# A minibinder against an Asp23/Gls24 family stress protein

The target was an Asp23/Gls24 family envelope stress response protein from Bacillota.

Target sequence: MVLKTSGDLGEVTISNNVISEIAGAVATKCYGVVGMASRNKKDGIVNLLKPDSMTKGISITVEEGGVIVEIHLIVEYGININTICKSIVNRVRYTIENTVGIKVNRINVRVEGVRVD

Starting binder: SEQEEYEAAFERYMGLLPPDEEDVVFPVLDDDDEPDEDANIIFSRKLLRRMFGKPKVYQKQIAKLARKELAKLQ

In silico complex, binder last:
């Protein structure tokens, strides 16, 4: 899916991969995040994604005026979920809006699992 | 007890959800414990029940989110 936006110098086309790479890079650097995750729809098994496939844990939906970013992740045991999610949302929204120049209308943080060591 | 209060809030909220809905959605709460309308935390029912159960480290956090949603219904 490709997002087009208009600016001072004309139309800019931005791929979902760019947005997904930014979201994944930012989210995985946040405190308490083990990594990005994917869940098999049939058996519900959750896999921790390797760094080179982090975008598989990100979904982008284009809507009028911006995008919805859904982030699938595994968090560390015992952390404050709301605090981590607030940090992720703030950093992902800020980075995408300021580096790509598109509006982020909503961020959904899907907690797929909790890692117990 | 405090534990009984957490369990009551959780089960009350989970009982209000559509029975076939697999996802449980909470708004992210800002620094003033107010819902951020543009940010959600999503769990599967199965994961949320496991996190609420044992070990009990998440019970207070999940009960807080559930209580916040219950308050909207009043």
């Amino acid at each position: 899916m490709v997002l087009k936006t208009s600016g001072d110098l004309g139309e800019v086309t931005i791929s979902n991969n760019v947005i997904s790479e930014i979201a994944g890079a930012v989210a995985t650097k946040c405190y308490g995040v083990v990594g990005m995750a994917s869940r098999n729809k049939k058996d519900g098994i959750v896999n921790l994604l390797k760094p080179d496939s982090m975008t598989k844990g990100i979904s982008i939906t284009v809507e009028e005026g911006g995008v919805i970013v859904e982030i699938h992740l595994i968090v560390e045991y015992g952390i404050n979920i709301n605090t981590i999610c607030k940090s992720i949302v703030n950093r992902v929204r800020y980075t995408i809006e300021n580096t790509v120049g598109i509006k982020v209308n909503r961020i959904n943080v899907r907690v797929e699992g909790v890692r117990v060591d | 007890s405090e534990q009984e209060e957490y369990e009551a809030a959780f089960e009350r909220y989970m009982g209000l959800l559509p029975p076939d809905e697999e996802d449980v959605v909470f708004p992210v709460l800002d620094d003033d414990d107010e819902p951020d309308e543009d940010a959600n935390i999503i769990f599967s029912r199965k994961l949320l029940r496991r996190m609420f159960g044992k070990p009990k480290v998440y019970q207070k956090q999940i009960a807080k989110l559930a209580r916040k949603e219950l308050a909207k219904l009043q």

All structures here were computed, and every verdict on binding came from a prediction of the interface, not from a measurement.

## The third helix and the second strand

The first variant was P55S/Y58W. Binder Pro55, in a loop, rested on target Tyr77. Binder Tyr58, in the third helix, lay against target Tyr77, Gly78, Ile81 and Val114 and hydrogen-bonded to the backbone at Glu76 and Gly78. The variant was predicted to bind more avidly than the starting design and became the running best. Ser55 still met Tyr77, while Trp58 covered target Val75, Ile81 and Val114 and bonded to the backbone of Ile79. Binder Val57 lost touch with target Tyr77 and Gly78. The larger ring may have suited this hydrophobic patch, but neither change was tested alone.

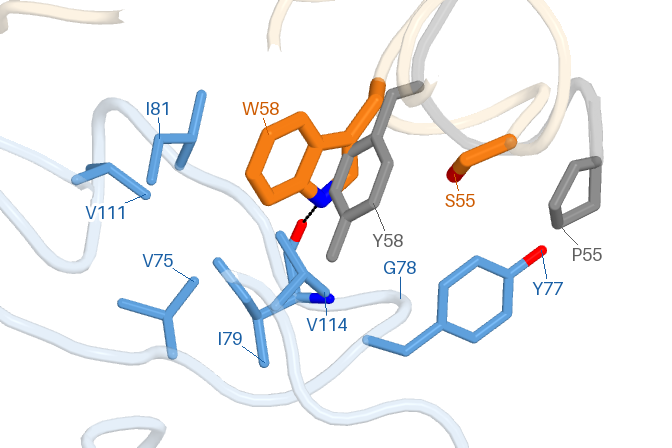
P55S/Y58W near target Val75, Tyr77, Ile79, Ile81 and Val114, with old side chains gray, new ones orange and target residues blue. These views use one predicted model apiece and draw its polar contacts as dashes; the text follows the consensus of the predictions, so the two can differ.

A39M lengthened an alanine in the binder's second strand that sat against target Val89. Next to the running best, it was computed to bind equally well, and it was not kept. Methionine made the same contact, so there seemed to be room for a longer side chain but no reward for one.

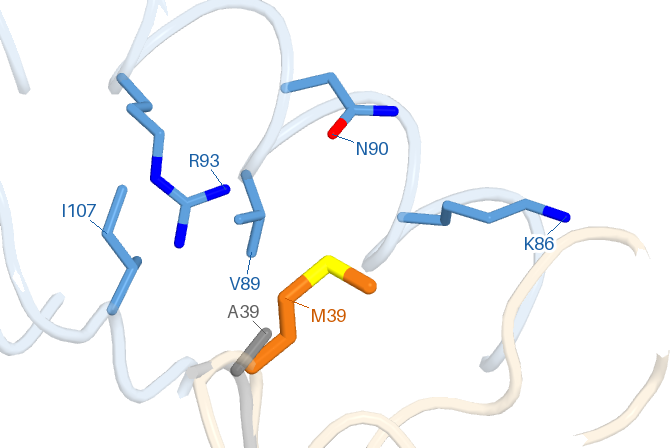
A39M with target Lys86, Val89, Asn90 and Arg93.

W58F shrank the binder ring that covered target Val75, Ile81 and Val114 and bonded to Ile79. Binding was expected to stay level, and Trp58 stayed. Phenylalanine gave up the hydrogen bond but lay against target Tyr77, Ile79, Ile81 and Val114, which suggested that the bond was dispensable.

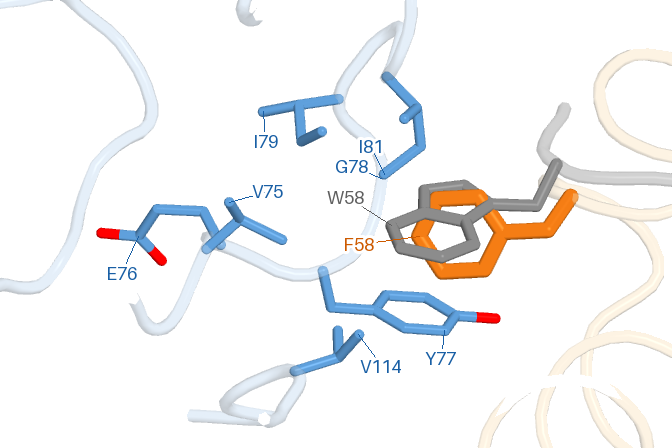
W58F among target Val75, Tyr77, Ile79, Ile81 and Val114.

E37A/N40G removed two polar side chains. Binder Glu37, in a loop, only grazed target Arg106. Binder Asn40 paired its backbone with target Ile107 and Val109 and also hydrogen-bonded to Asn108. In silico, the pair left affinity unaltered, and it was set aside. Ala37 made a backbone hydrogen bond with Arg106, and Gly40 kept the strand pairing without the bond to Asn108. Pairing uses main-chain atoms, which probably explained the tolerance, although a gain could have masked a loss.

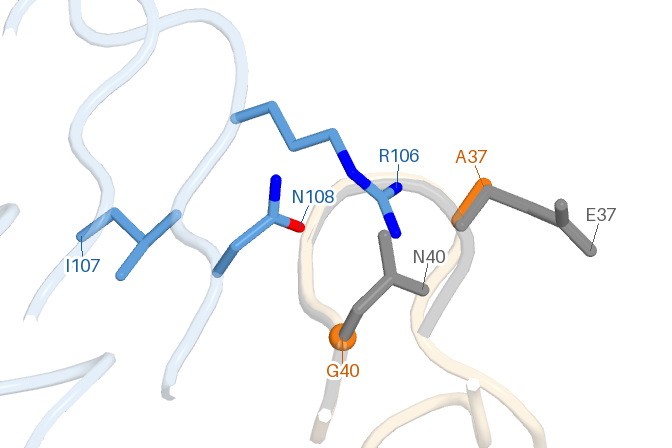
E37A/N40G beside target Arg106, Ile107 and Asn108.

F43Q put an amide in place of the binder ring that rested on target Ile81 and Val111. I'd call it a heavy loser for predicted binding, and it was dropped. The complex could no longer be placed reliably, so there were no new contacts to read. Glutamine was probably too polar and too slender to cover those two hydrophobic side chains.

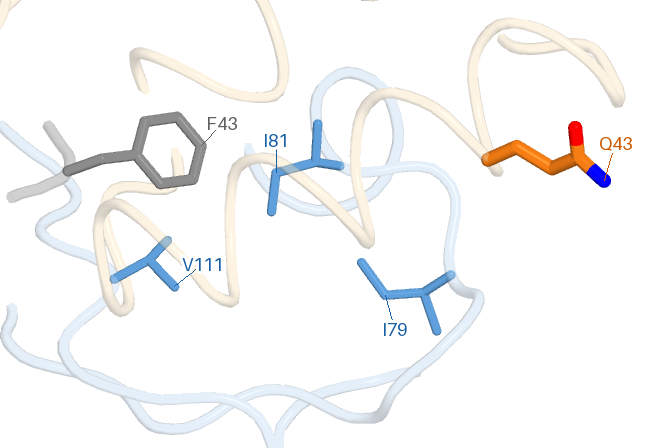
F43Q laid onto the earlier design's pose, with target Ile79, Ile81 and Val111.

## The strand pairing and the helices beside it

I42T/M51Y changed the binder's second strand and second helix together. Ile42 paired its backbone with target Val109 and Val111 and leaned on Asn108 and Arg110, while Met51 touched target Tyr77 and Val114. The variant was predicted to bind less avidly than the running best and was discarded. Thr42 kept the pairing and Arg110 but lost Asn108, as did binder Asn40. Tyr51 added target Val116 to its contacts, binder Val28 reached target Cys85, and binder Lys54 reached Tyr77. Loosening around Asn108 or an awkward fit of the tyrosine could have been responsible; the pair could not distinguish them.

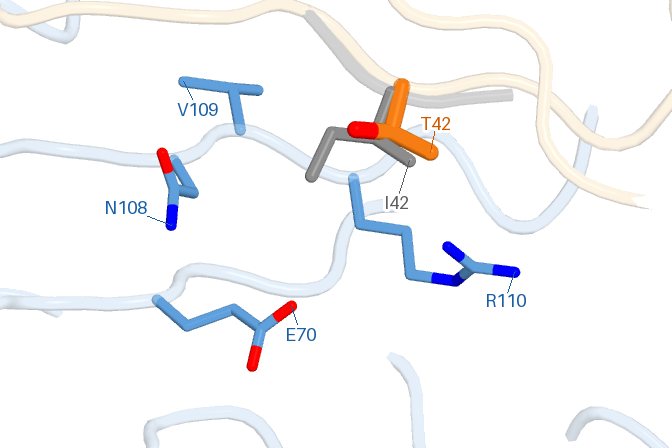
The I42T change with target Glu70, Asn108, Val109 and Arg110.

W58Q took away the binder ring over target Val75, Ile81 and Val114 altogether. Set against the running best, it was modelled to bind just as well, so tryptophan remained. Gln58 only brushed the patch, while binder Lys54 settled on target Tyr77. Since both phenylalanine and glutamine were accepted, a large ring here seemed optional, and the first variant's gain could not simply be assigned to tryptophan.

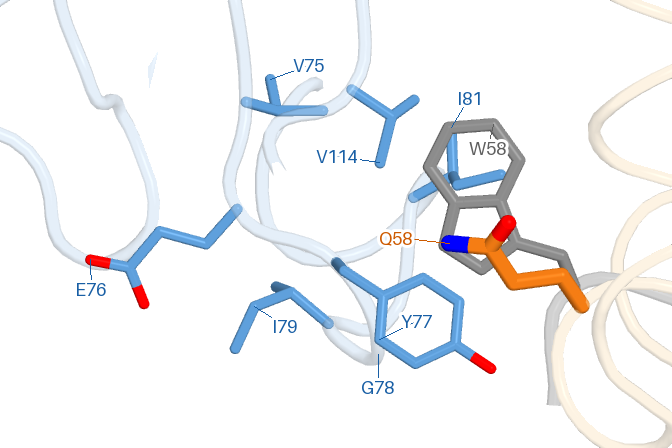
W58Q near target Tyr77, Gly78, Ile79, Ile81 and Val114.

D31E lengthened the binder loop residue that formed a salt bridge with target Lys86. Expected binding held level, and the change was not adopted. Glu31 kept the charge but made only glancing contact with the lysine, so the exact geometry of this bridge apparently mattered little.

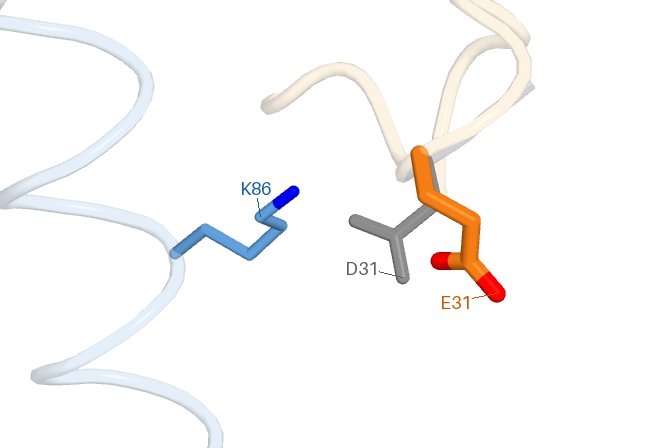
D31E with target Lys86.

A39G removed the binder methyl group that sat on target Val89. In silico, it lowered affinity sharply, and Ala39 was retained. No trustworthy arrangement of the complex emerged. With alanine and methionine both accepted, the site appeared to need at least a small hydrophobic side chain. Glycine may also have loosened the start of the strand, though it had been tolerated next door at position 40.

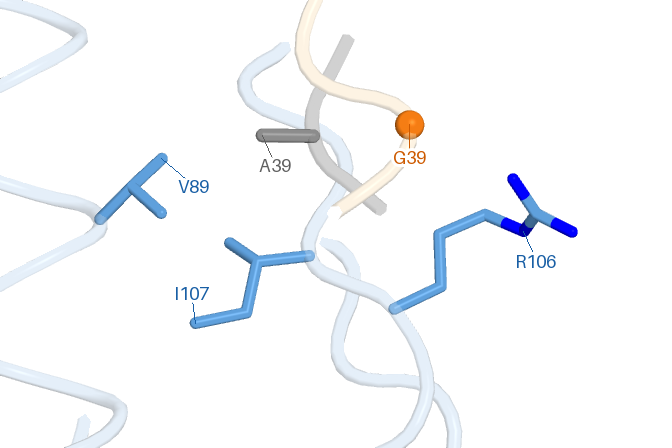
A39G laid onto the earlier design's pose, with target Val89, Arg106 and Ile107.

I42Q made a polar residue of the binder isoleucine that lay across target Asn108 and Arg110. I'd call it neutral for predicted binding, and the running best stood. Gln42 kept the backbone bonds to target Val109 and Val111 and still leaned on Arg110, though not on Asn108. This side of the strand faced polar residues, which probably explained why glutamine was acceptable here and not at position 43.

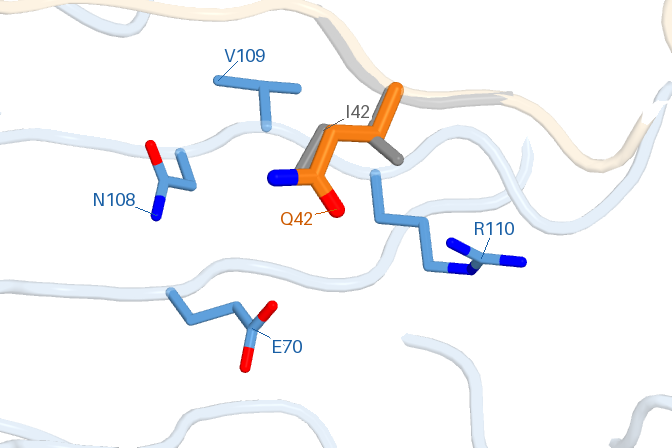
I42Q beside target Glu70, Asn108, Val109 and Arg110.

L47F enlarged a residue in the binder's second helix that lay along target Val111, Glu112 and Gly113. The variant was likely, by prediction, to bind about as well as the running best and was not taken forward. Phe47 kept those contacts and reached target Val114, and binder Ser55 gained a hydrogen bond to target Tyr77. Leucine presumably covered this stretch well enough already.

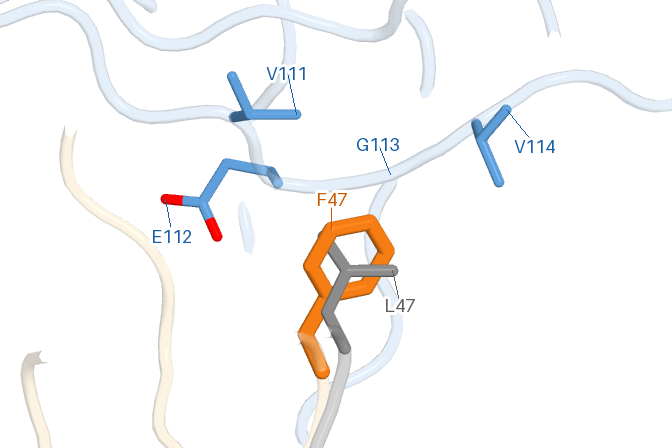
L47F against target Val111, Glu112, Gly113 and Val114.

## The second strand and the loop leading into it

E37P/F43K replaced binder Glu37, which just reached target Arg106, and binder Phe43, which covered target Ile81 and Val111. Next to the running best, it was predicted to bind far worse and was rejected. It gave no dependable model of the complex. After F43Q, a charge on that hydrophobic spot was the natural suspect, but this variant could not rule out the proline.

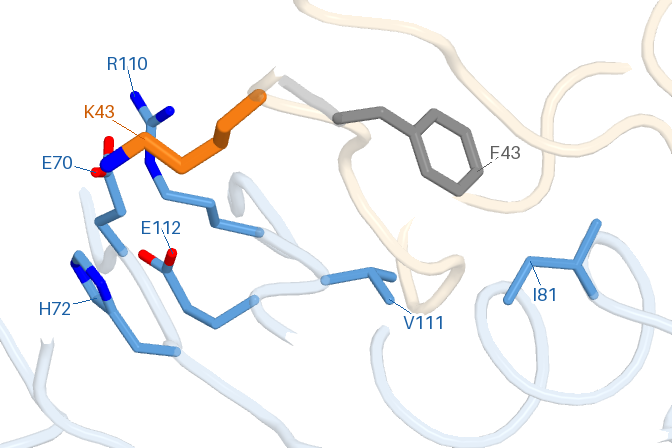
The F43K change laid onto the earlier design's pose, with target Ile81, Arg110, Val111 and Glu112.

D38N neutralized a binder loop residue that made backbone hydrogen bonds with target Arg93 and Ile107. With this change, binding was expected to increase, and the variant became the running best, carrying P55S/Y58W/D38N. Asn38 made the same bonds, and the only new contact was elsewhere, between binder Ile62 and target Ile81. The contacts did not really explain the gain. Removing a charge from an acidic loop may have helped it settle, but that was a guess.

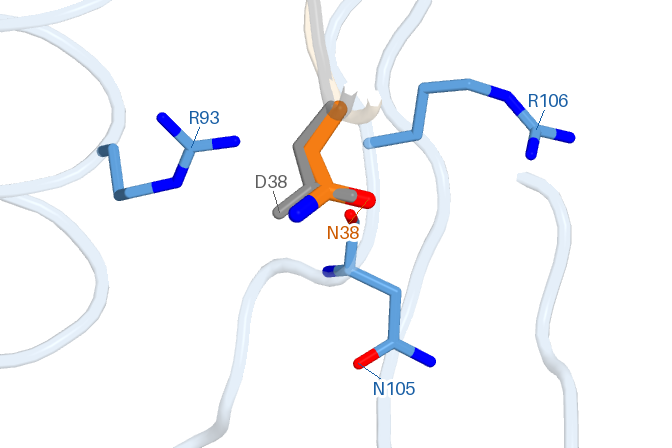
D38N near target Arg93, Asn105 and Arg106.

D32G/E37P removed two more acids from that binder loop, neither of which now held a steady contact with the target. In silico, affinity did not shift, and neither change was kept. Gly32 stayed clear of the target, and Pro37 skimmed target Arg106. Shedding negative charge was therefore no general recipe, and proline at position 37 looked tolerable.

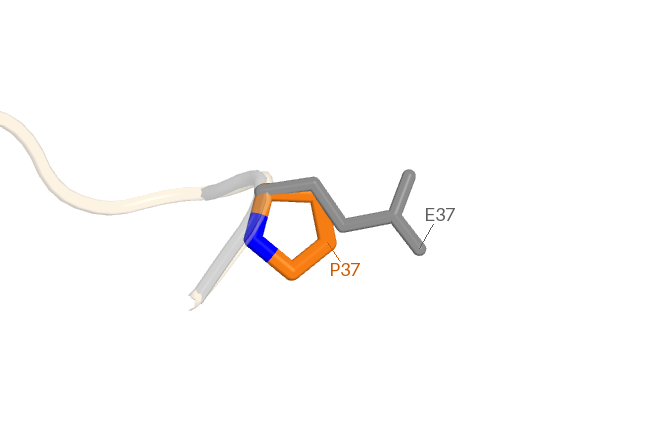
The E37P change, with no target residue close enough to be drawn.

I42V trimmed one carbon from the binder side chain resting on target Asn108 and Arg110. I'd call this one a draw for predicted binding, so Ile42 stayed. Valine lost Asn108 but held Arg110 and the backbone pairing, as glutamine had. The main chain seemed to do most of the work here.

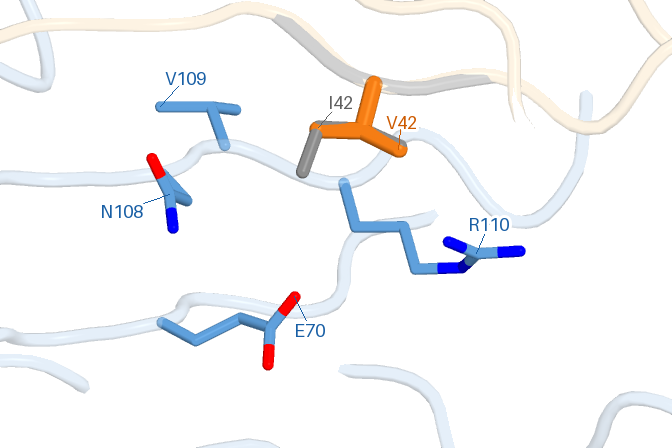
I42V with target Glu70, Asn108, Val109 and Arg110.

I42W/L47K put a large ring where binder Ile42 met target Asn108 and Arg110, and a charge where binder Leu47 met target Val111, Glu112 and Gly113. The variant was predicted to bind less avidly than the running best and was left behind. Trp42 preserved the isoleucine's contacts, whereas Lys47 hardly reached its three partners. Lost hydrophobic cover at position 47 was the more plausible cause, although neither change was isolated.

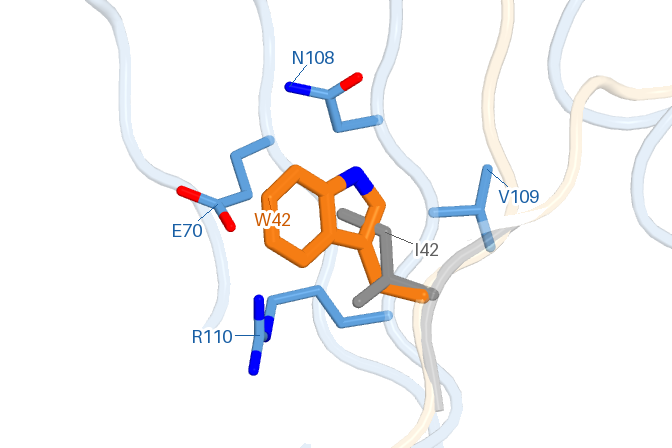
The I42W change beside target Glu70, Asn108, Val109 and Arg110.

F43K, on its own, replaced the binder ring on target Ile81 and Val111 with lysine. Binding was expected to fall steeply relative to the running best, and Phe43 was kept. Again the binder could not be positioned with confidence. Lysine alone was thus enough to account for the E37P/F43K result, most likely because a charged group suited this hydrophobic site as poorly as an amide.

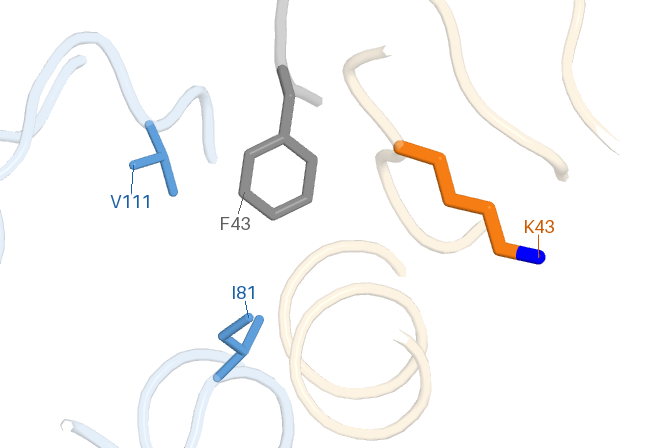
F43K laid onto the earlier design's pose, with target Ile81 and Val111.

## What the target wanted from a binder

The best design overall carried D38N/P55S/Y58W. Its interface was modelled with confidence, and it was predicted to bind better than the starting design.

Final binder: SEQEEYEAAFERYMGLLPPDEEDVVFPVLDDDDEPDENANIIFSRKLLRRMFGKSKVWQKQIAKLARKELAKLQ

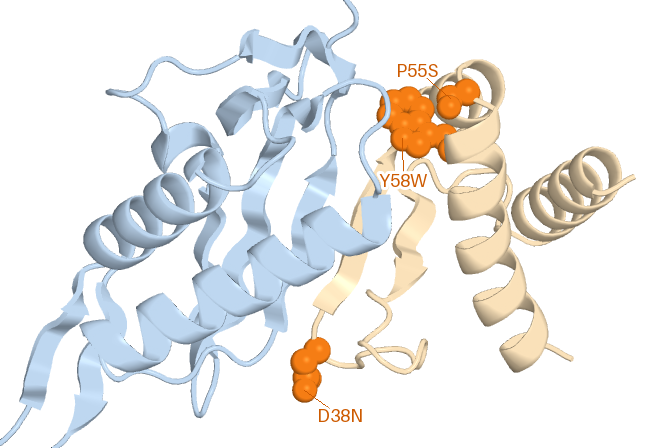
The final complex, with the target pale blue, the binder pale orange and the side chains that differ from the start shown as orange spheres.

The predictions favored a binder whose residues 38, 40 and 42 paired through the backbone with target Ile107, Val109 and Val111, with hydrophobic side chains alongside. The most sensitive were binder Phe43, on target Ile81 and Val111, and binder Ala39, on target Val89. Position 43 favored its nonpolar ring, and position 39 needed at least a methyl group. Binder Ile41, on target Ile81 and Cys85, lay between them but was never varied.

Leucine or phenylalanine suited binder position 47. Position 42 accepted isoleucine, valine or glutamine against target Arg110, and position 58 accepted tryptophan, phenylalanine or glutamine. Asparagine was favored over aspartate at 38, and Ser55 with Trp58 was favored as a pair. Either acid served at binder position 31, opposite target Lys86.

The predictions argued most strongly against glutamine or lysine at 43 and glycine at 39, and also against the combinations I42T/M51Y and I42W/L47K. Extra contacts alone, as with L47F, did not bring better predicted binding.